# Changing a helical minibinder against a mite OB domain

The target, an OB domain-containing protein from Sarcoptiformes, or possibly one domain of it: MDQSVTQIRDLKHGLKGVNLIAIVLEVGRPNITKEDHEIRTCKIADRSGSINICVWDEPGLHLQPGDICRIVKGYTSLWKGCLTVYTGKVGKIQKIGDYCLVFSEVPNMSDINPEFPQQIPNK

The starting binder, 87 residues long: GREEQLREVRLQLRILRNHIKNLRDLRAEIREGVARGLENSPRVRRLRRLYRKHRRRFRRLRARFLRRLREYGMSAEAIERLRRLVQ

Backbone model:
């Protein structure tokens, strides 16, 4: 009970110690950093909405759409102006089930928000 | 109600099709490694194991999806149309 779960719609940037239960909707292709780390942007959802999560290295290899996961000690930040969840060094993502989670794609908390600074890569 | 059932079907269809896309991407990555002569490399071996794992999971999810359509009383024709979309 004391590992309180935050609803995705209530997430704001700059939060720490975030705990979520969500279903994976999308798993992106890995991007490789200069240090050979694989980073995947995935979309997750709960009953209240959806959000992007950035997953590093091996945990991302095992994620599939339809996985129900617990995020433990995550944090939120902006990625190119879009609200994003991260696990970092101390957080983790744990598969706890599949299929049987009621979820909503709306609101997408990672949609462009005019109130956030926009960082669009220069072409 | 029927409206809620149809919403669930659309969302699960999206999940299954995203899974198919990821399987295709994995397969393409494996094929690229084989074309480069790396078929016995640790990376290609890991990708093949990962592909088999994810394909087994996909088959289970698809089977559950199709059973749910029958439980909702969808016609055989509607079920067949949806089955083709997740083939």
């Amino acid at each position: 009970m004391d590992q309180s779960v935050t609803q995705i719609r209530d997430l704001k940037h700059g939060l720490k110690g975030v705990n979520l239960i969500a279903i994976v909707l999308e798993v992106g292709r890995p991007n490789i950093t200069k240090e050979d780390h694989e980073i995947r942007t995935c979309k997750i959802a709960d009953r209240s909405g959806s959000i992007n999560i950035c997953v590093w290295d091996e945990p991302g290899l095992h994620l599939q759409p339809g996985d129900i996961c617990r995020i433990v000690k995550g944090y939120t930040s902006l990625w190119k102006g879009c609200l994003t969840v991260y696990t970092g060094k101390v957080g983790k993502i744990q598969k706890i089930g599949d299929y049987c989670l009621v979820f909503s794609e709306v609101p997408n908390m990672s949609d462009i928000n005019p109130e956030f600074p926009q960082q669009i890569p220069n072409k | 109600g029927r409206e809620e059932q149809l919403r669930e079907v659309r969302l699960q269809l999206r999940i299954l099709r995203n899974h198919i896309k990821n399987l295709r991407d994995l397969r393409a990555e494996i094929r690229e490694g084989v074309a480069r002569g790396l078929e016995n490399s640790p990376r290609v071996r890991r990708l093949r194991r990962l592909y088999r794992k994810h394909r087994r999971r996909f088959r289970r999810l698809r089977a559950r999806f199709l059973r749910r359509l029958r439980e909702y009383g969808m016609s055989a024709e509607a079920i067949e149309r949806l089955r083709r979309l997740v083939q």

The site centred on target Gln64 and Pro65, with Leu25, Tyr99 and Phe103 offering hydrophobic surface and charged residues around the rim. The binder's first helix lay across Leu25, Pro65 and Phe103, while its second ran past target Leu61, Gln64, Asp67 and Tyr99. All structures and binding outcomes here came from computation, not measurement. Each round altered the baseline, the best design up to that point, and was compared with it.

## Round 1: p.His19Tyr + p.His54Tyr + p.Arg64Phe

With these changes introduced, binding was predicted to weaken sharply. Binder His19 and His54 had flanked target Gln64, with His54 hydrogen-bonding to it, and binder Arg64 had paired with target Asp98. Bulkier rings may have crowded Gln64, and phenylalanine cannot form a salt bridge, but no reliable complex emerged to inspect.

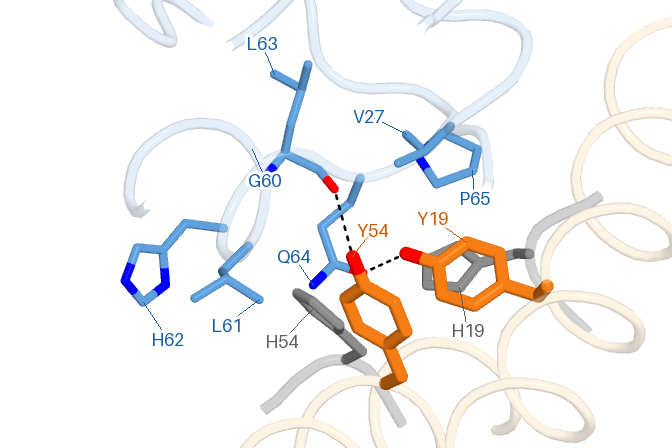
The p.His54Tyr and p.His19Tyr changes near target Leu61, Gln64 and Pro65, with old side chains gray, new ones orange and target residues blue. Only one of the repeated predictions is pictured each time, with dashes for its possible hydrogen bonds; the text follows the consensus of the predictions, so the two can differ.

## Round 2: p.Glu8Arg + p.Arg43Pro + p.Arg64Asp

For this set, predicted binding was lower. Binder Glu8 had made no lasting contact, but Arg43 and Arg64 had formed salt bridges with target Glu38 and Asp98. The variant's placement was uncertain; proline could have disturbed the second helix, and aspartate could have repelled Asp98.

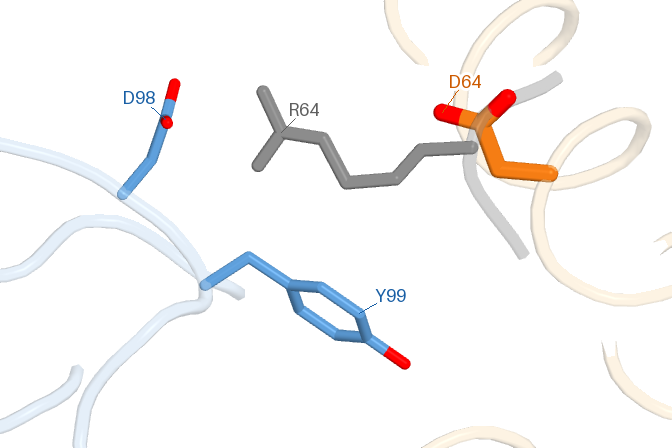
The p.Arg64Asp change beside target Asp98 and Tyr99.

## Round 3: p.Arg46Glu + p.Arg64Ala + p.Arg84Ala

Against the baseline, these changes were predicted to leave a much poorer binder. Only binder Arg64 had held steady contacts, with target Asp98 and Tyr99, which alanine would hardly reach. Lost positive charge may have mattered, although no dependable model was available to show it.

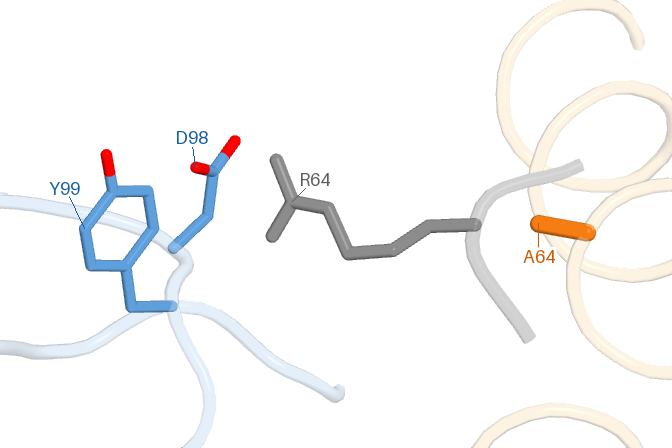
The p.Arg64Ala change beside target Asp98 and Tyr99.

## Round 4: p.Asn18Val + p.Lys21Gln + p.Arg57Asn

Once these changes were in, binding was expected to weaken greatly. Binder Asn18 had hydrogen-bonded to the target Leu25 backbone, and Arg57 had paired with target Asp67 and Asp98. Removing binder Lys21's charge near target Arg29 presumably could not compensate for losing those bonds, though the complex was too uncertain to check.

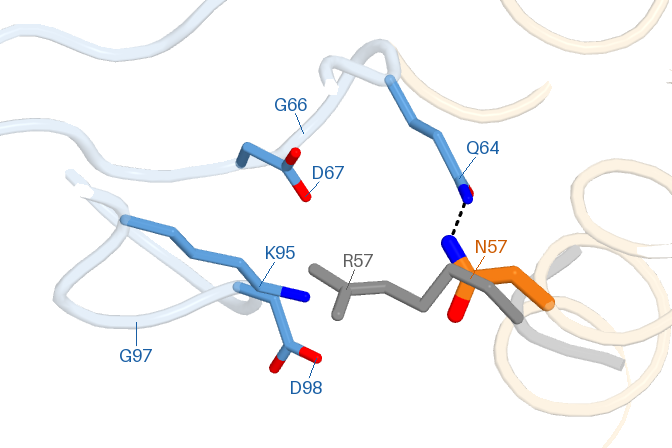
The p.Arg57Asn change near target Gln64, Asp67 and Asp98.

## Round 5: p.Gln12Phe + p.Asn18Tyr

For this pair, predicted binding held about steady. Binder Phe12 rested on target Tyr99 as glutamine had. Binder Tyr18 exchanged the backbone hydrogen bond for one to target Glu105 and lay against Leu25, Glu26 and Pro65. However, the binder shifted, taking its Ile15 off Leu25 and Pro65, so gains and losses seemed to cancel. The starting design remained the baseline.

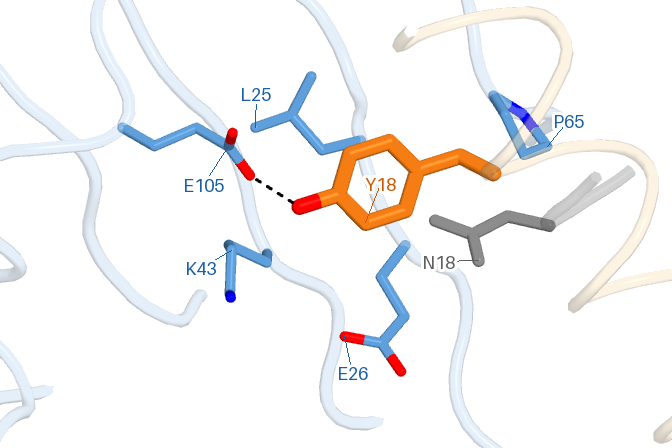
The p.Asn18Tyr change among target Leu25, Glu26, Pro65 and Glu105.

## Round 6: p.Asn22Gln + p.Ala28Glu + p.Lys53Glu

Relative to the baseline, this set was predicted to make a far better binder, and it was carried forward. Binder Asn22 had only grazed target Val27 and Pro65. Glutamine, one methylene longer, settled against them and hydrogen-bonded to the target Leu63 backbone. The new glutamates made little or no contact.

Nearby, binder Glu29 met target Pro30, binder Glu32 replaced Asp25 as the salt-bridge partner of target Arg29, and binder Lys21 no longer sat close to that like charge. Glutamine's reach was a plausible cause, but it was never tested alone.

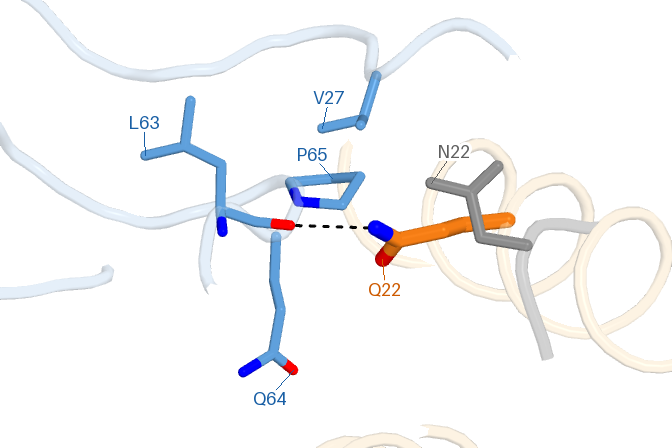
The p.Asn22Gln change beside target Val27, Leu63 and Pro65.

## Round 7: p.Arg7Tyr + p.Glu32Asn + p.Phe65Tyr

With these changes made, binding was predicted to weaken. Binder Tyr7 gained a hydrogen bond to the target Phe103 backbone, and position 65 stayed out of contact. Neutral Asn32 on the binder lost the salt bridge to target Arg29; binder Asp25 resumed that role, apparently without making up the difference.

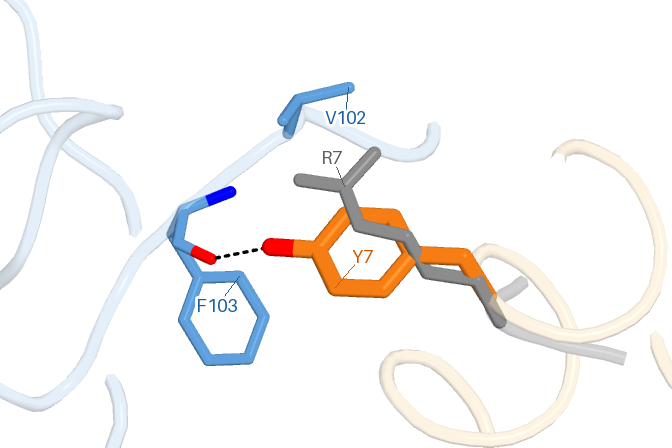
The p.Arg7Tyr change near target Val102 and Phe103.

## Round 8: p.Arg7Met + p.Gln22Lys + p.Glu29Trp

For this combination, computed binding was much lower, and no trustworthy binding mode was found. Binder Arg7 had been marginal, but Gln22 had fitted against target Val27, Leu63 and Pro65, and Glu29 against Pro30. Trading the amide for a positive charge while removing an acid probably suited the neighbourhood of target Arg29 poorly.

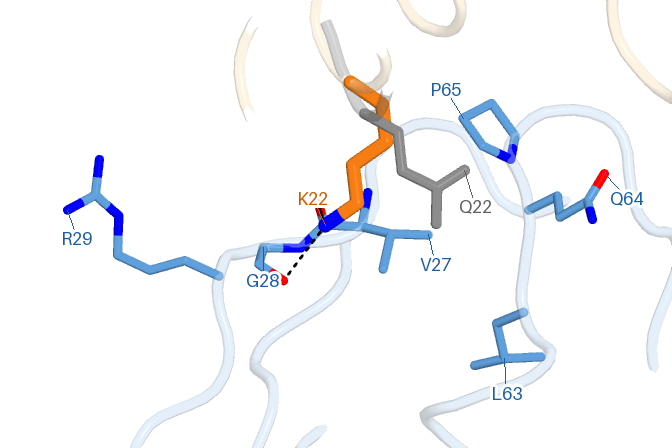
The p.Gln22Lys change near target Val27, Arg29, Leu63 and Pro65.

## Round 9: p.Asp25Asn + p.Arg46Tyr + p.Leu61Met

Compared with the baseline, these changes left a poorer predicted binder. Binder Asn25 still leaned on target Arg29, and Met61 only brushed target Pro65 and Gly66. Binder Tyr46 kept arginine's contact with target Leu61 but lost a salt bridge it had acquired with Glu38, suggesting that charge complementarity had suffered.

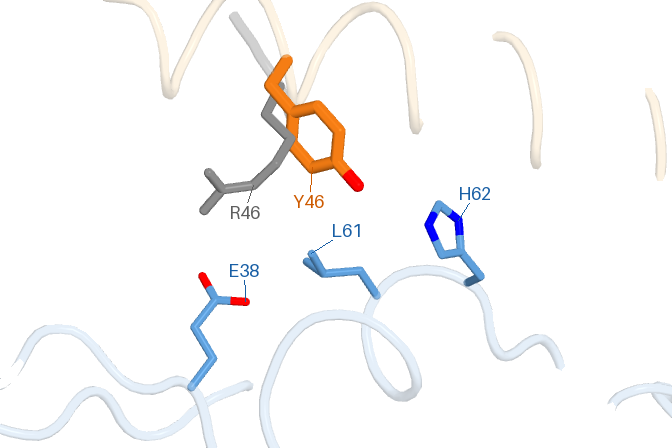
The p.Arg46Tyr change beside target Glu38, Leu61 and His62.

## Round 10: p.Arg7Met + p.Glu29Arg + p.Leu61Ile

When these changes were introduced, predicted binding weakened. Binder Met7 and Ile61 made no sustained contact. The binder's new Arg29 still touched target Pro30 but brought positive charge close to the target's own Arg29 and Arg40, and binder Arg43 lost its salt bridge to target Glu38. Repulsion was a likely contributor.

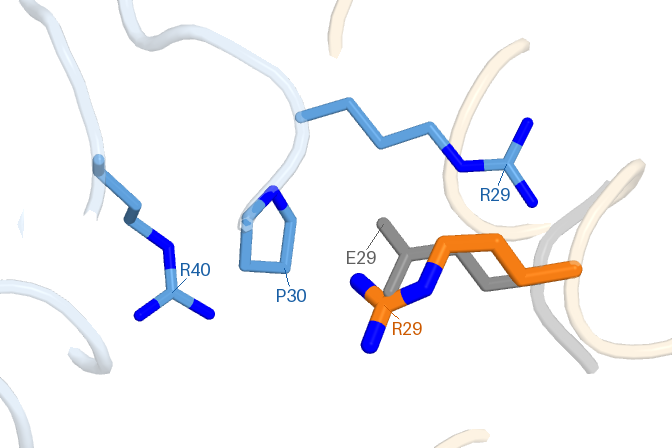
The p.Glu29Arg change facing target Arg29, Pro30 and Arg40.

## Round 11: p.Asn18Ala + p.His19Ser + p.His54Asn

For this trio, predicted binding was higher, and it became the baseline. Binder Ala18 gave up the Leu25 backbone bond but stayed on target Pro65, which binder Ser19 just skimmed. Binder Asn54 lay against target Gln64, though the histidines' hydrogen bonds to it were gone. Meanwhile binder Arg57 gained a bond to the Pro65 backbone. Smaller side chains may have let the helices seat better, even with binder Arg14 now near positive target Lys43.

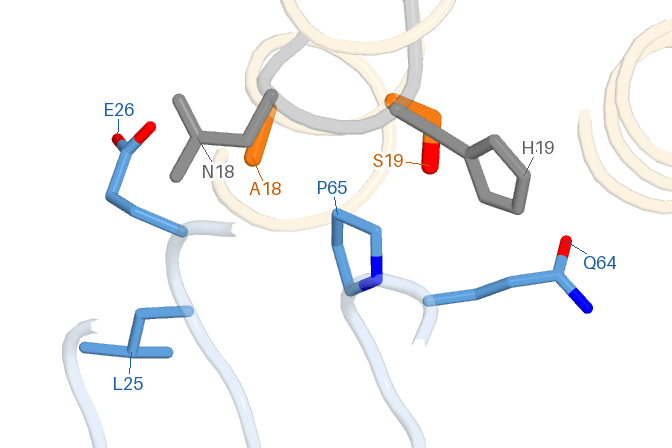
The p.Asn18Ala and p.His19Ser changes near target Leu25, Gln64 and Pro65.

## Round 12: p.Ile15Leu + p.Asp25Phe + p.Asn54Ser

Against that baseline, these changes were expected to give a poorer binder. Binder Leu15 kept target Phe103 but left Leu25, Pro65 and Gly66 for Ile23 and Tyr99, and binder Gln22 lost its backbone bond. Binder Phe25 stayed on target Arg29, and Ser54 hydrogen-bonded to Gln64. Isoleucine's branching may have fitted the hydrophobic patch better.

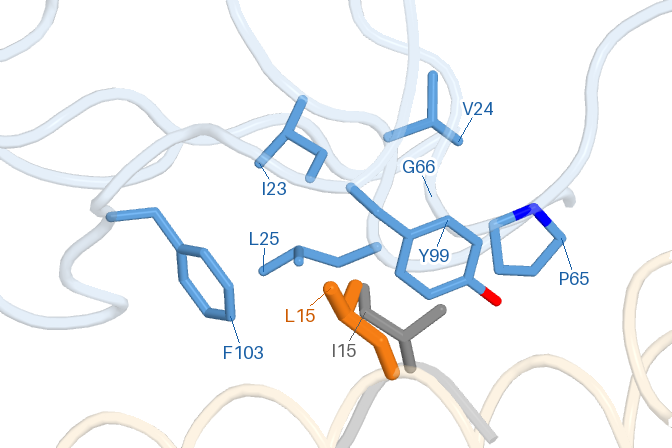
The p.Ile15Leu change among target Ile23, Leu25, Pro65, Tyr99 and Phe103.

## Round 13: p.Leu11Asn + p.Lys21Arg

With this pair introduced, binding was predicted to improve, and both changes were kept. Binder Asn11 touched target Phe103 as leucine had. Binder Arg21 formed a salt bridge with target Glu26, which lysine had scarcely reached, and binder Arg14 was no longer close to Lys43. The longer reach of arginine offered a reasonable explanation, though the pair was not separated.

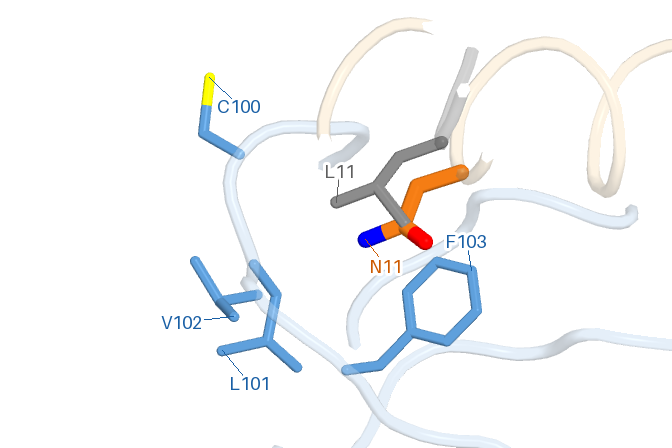
The p.Leu11Asn change near target Val102 and Phe103.

## Round 14: p.Leu50Gln + p.Leu61Ile + p.Arg64Gln

For these changes, modelled binding was essentially steady, and the baseline stood. Binder Gln50 replaced packing on target Leu61 with a bond to its backbone, and binder Ile61 stayed on Tyr99. Binder Arg64 had by now only a glancing contact with Tyr99, so glutamine probably sacrificed little there.

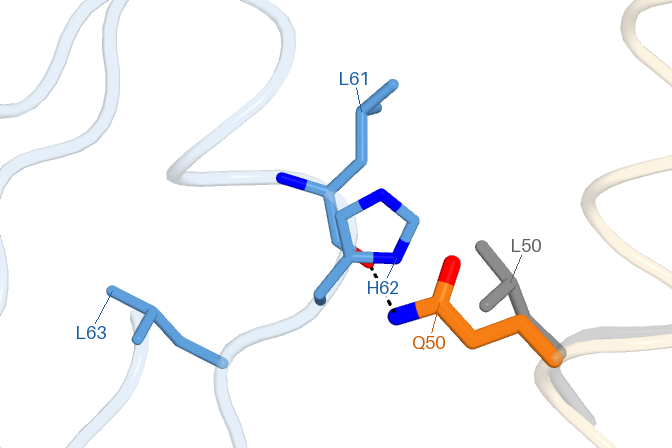
The p.Leu50Gln change beside target Leu61, His62 and Leu63.

## Round 15: p.Arg43Asp + p.Arg57Lys

Set against the baseline, this pair gave a poorer predicted binder. Binder Asp43 lost the salt bridge with target Glu38. Binder Lys57 still paired with target Asp67 but lacked the bond to the Pro65 backbone, perhaps because an amine cannot span partners as arginine's broad guanidinium can.

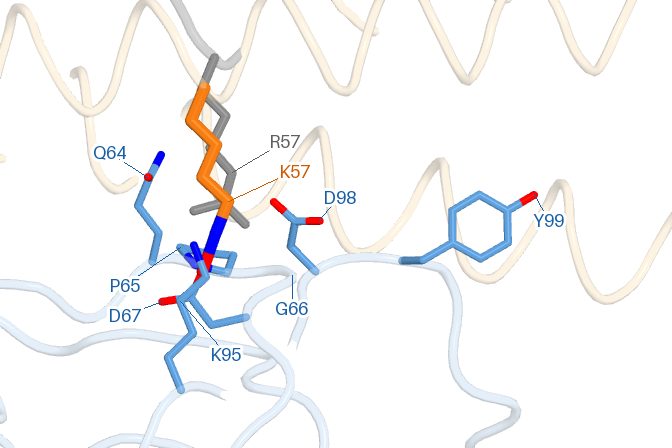
The p.Arg57Lys change near target Gln64, Pro65, Asp67 and Asp98.

## Round 16: p.Asn11Tyr + p.Arg46Glu + p.Arg57Glu

With these changes in place, binding was predicted to fall steeply, and the binder found no convincing position. Its Asn11 and Arg46 had rested on target Phe103 and Leu61. Glutamate at binder position 57 would face target Asp67 where arginine had made a salt bridge, making repulsion a likely factor.

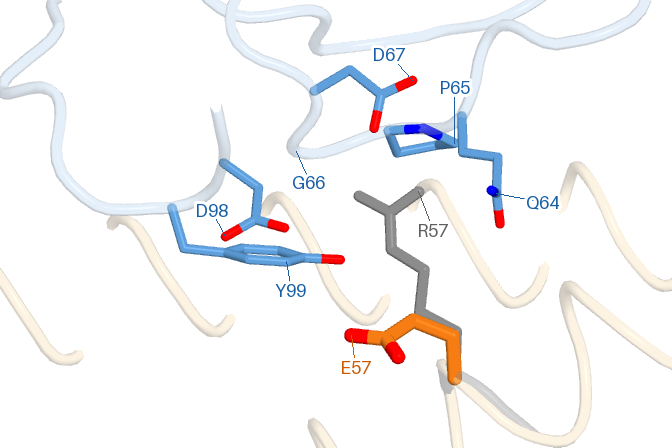
The p.Arg57Glu change, with the variant laid onto the earlier design's pose, near target Pro65, Asp67 and Asp98.

## Round 17: p.Arg14Gln + p.Arg21Asn + p.Leu50Phe

For this set, predicted binding was far lower. Binder Arg14 had bonded to the target Leu25 backbone and formed salt bridges with Glu26 and Glu105; glutamine kept only Phe103 packing and a hydrogen bond to Glu105. Binder Asn21 lost Glu26 too, and Phe50 moved from target Leu61 to His62 and Gln64. Leaving the acidic edge without positive partners probably cost the most.

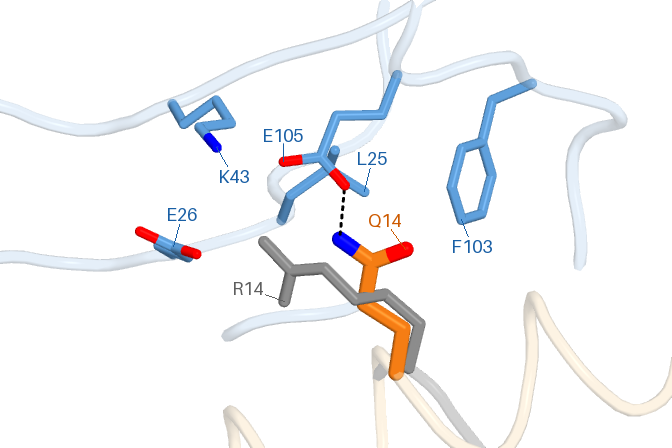
The p.Arg14Gln change among target Leu25, Glu26, Phe103 and Glu105.

## Round 18: p.Asn11His + p.Arg57Leu

Beside the baseline, this pair was predicted to make a much poorer binder. Binder His11 stayed on target Phe103, but Ile15 lost contact with that ring. Binder Leu57 kept only the packing on target Gln64, without the Asp67 salt bridge or Pro65 backbone bond, which suggested that a hydrocarbon chain was insufficient there.

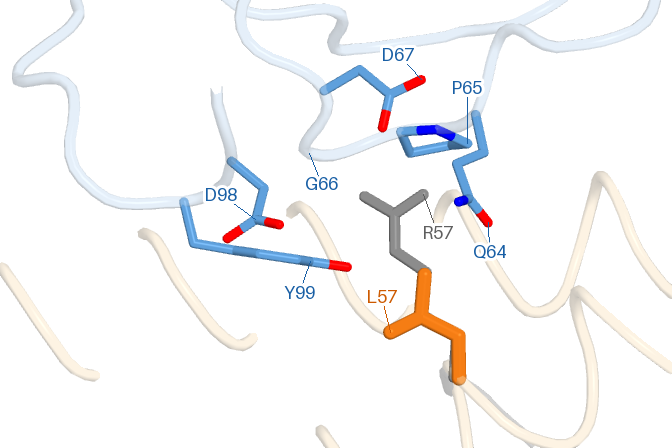
The p.Arg57Leu change near target Gln64, Pro65 and Asp67.

## Round 19: p.Arg14Tyr + p.Ser19Ala + p.Leu61Phe

When these changes were made, binding was expected to weaken greatly. Binder Ala19 and Phe61 retained their predecessors' contacts. Binder Tyr14 still covered target Leu25, Phe103 and Glu105 and hydrogen-bonded to Glu26, but the salt bridges and backbone bond disappeared. As with glutamine, a neutral side chain seemed unable to replace arginine.

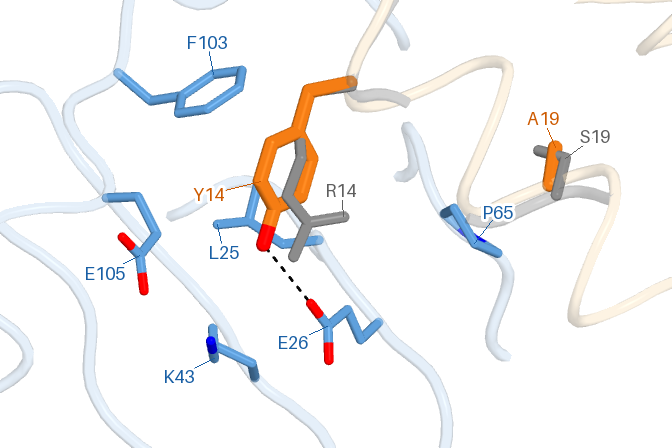
The p.Arg14Tyr and p.Ser19Ala changes near target Leu25, Glu26, Pro65, Phe103 and Glu105.

## The final design

The best design came from round 13, incorporated the changes of rounds 6 and 11, and was predicted to bind far better than the start, with a well-defined modelled interface.

Its sequence: GREEQLREVRNQLRILRASIRQLRDLREEIREGVARGLENSPRVRRLRRLYRENRRRFRRLRARFLRRLREYGMSAEAIERLRRLVQ

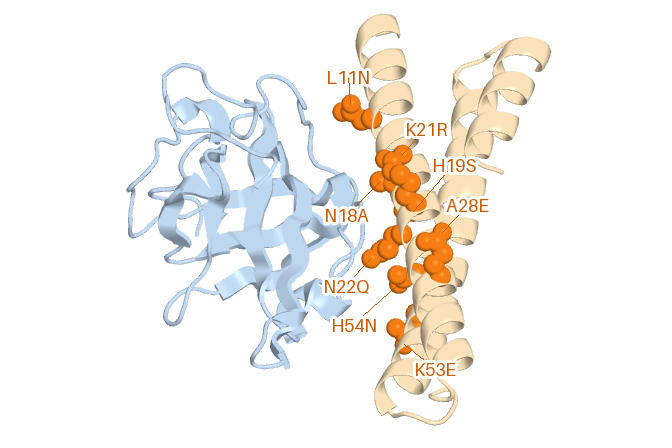
The final complex, with the target pale blue, the binder pale orange and side chains that differ from the start as orange spheres.

## What the predictions favored

Changes always came in groups, so preferences at single positions remained inferences. At the centre, the predictions favored binder Ile15 on the hydrophobic patch of target Leu25, Pro65, Tyr99 and Phe103, and Gln22 reaching the Leu63 backbone. Compact residues at binder positions 18, 19 and 54 suited the surface around target Gln64 and Pro65, although tyrosine at 18 was tolerated in a shifted pose.

Around that centre, they favored matched charges: binder Arg14 and Arg21 against target Glu26, with Arg14 also reaching Glu105; Arg57 against Asp67 and the Pro65 backbone; Arg43 and Arg46 near Glu38; and binder Glu29 and Glu32 near target Arg29. Binder positions 50, 61 and 64 appeared more forgiving in the final design.

The things to avoid were replacing binder Arg14 or Arg57, introducing acids opposite target Glu38 or Asp67, adding positive charge beside target Arg29 and Arg40, and crowding target Gln64 with bulky rings.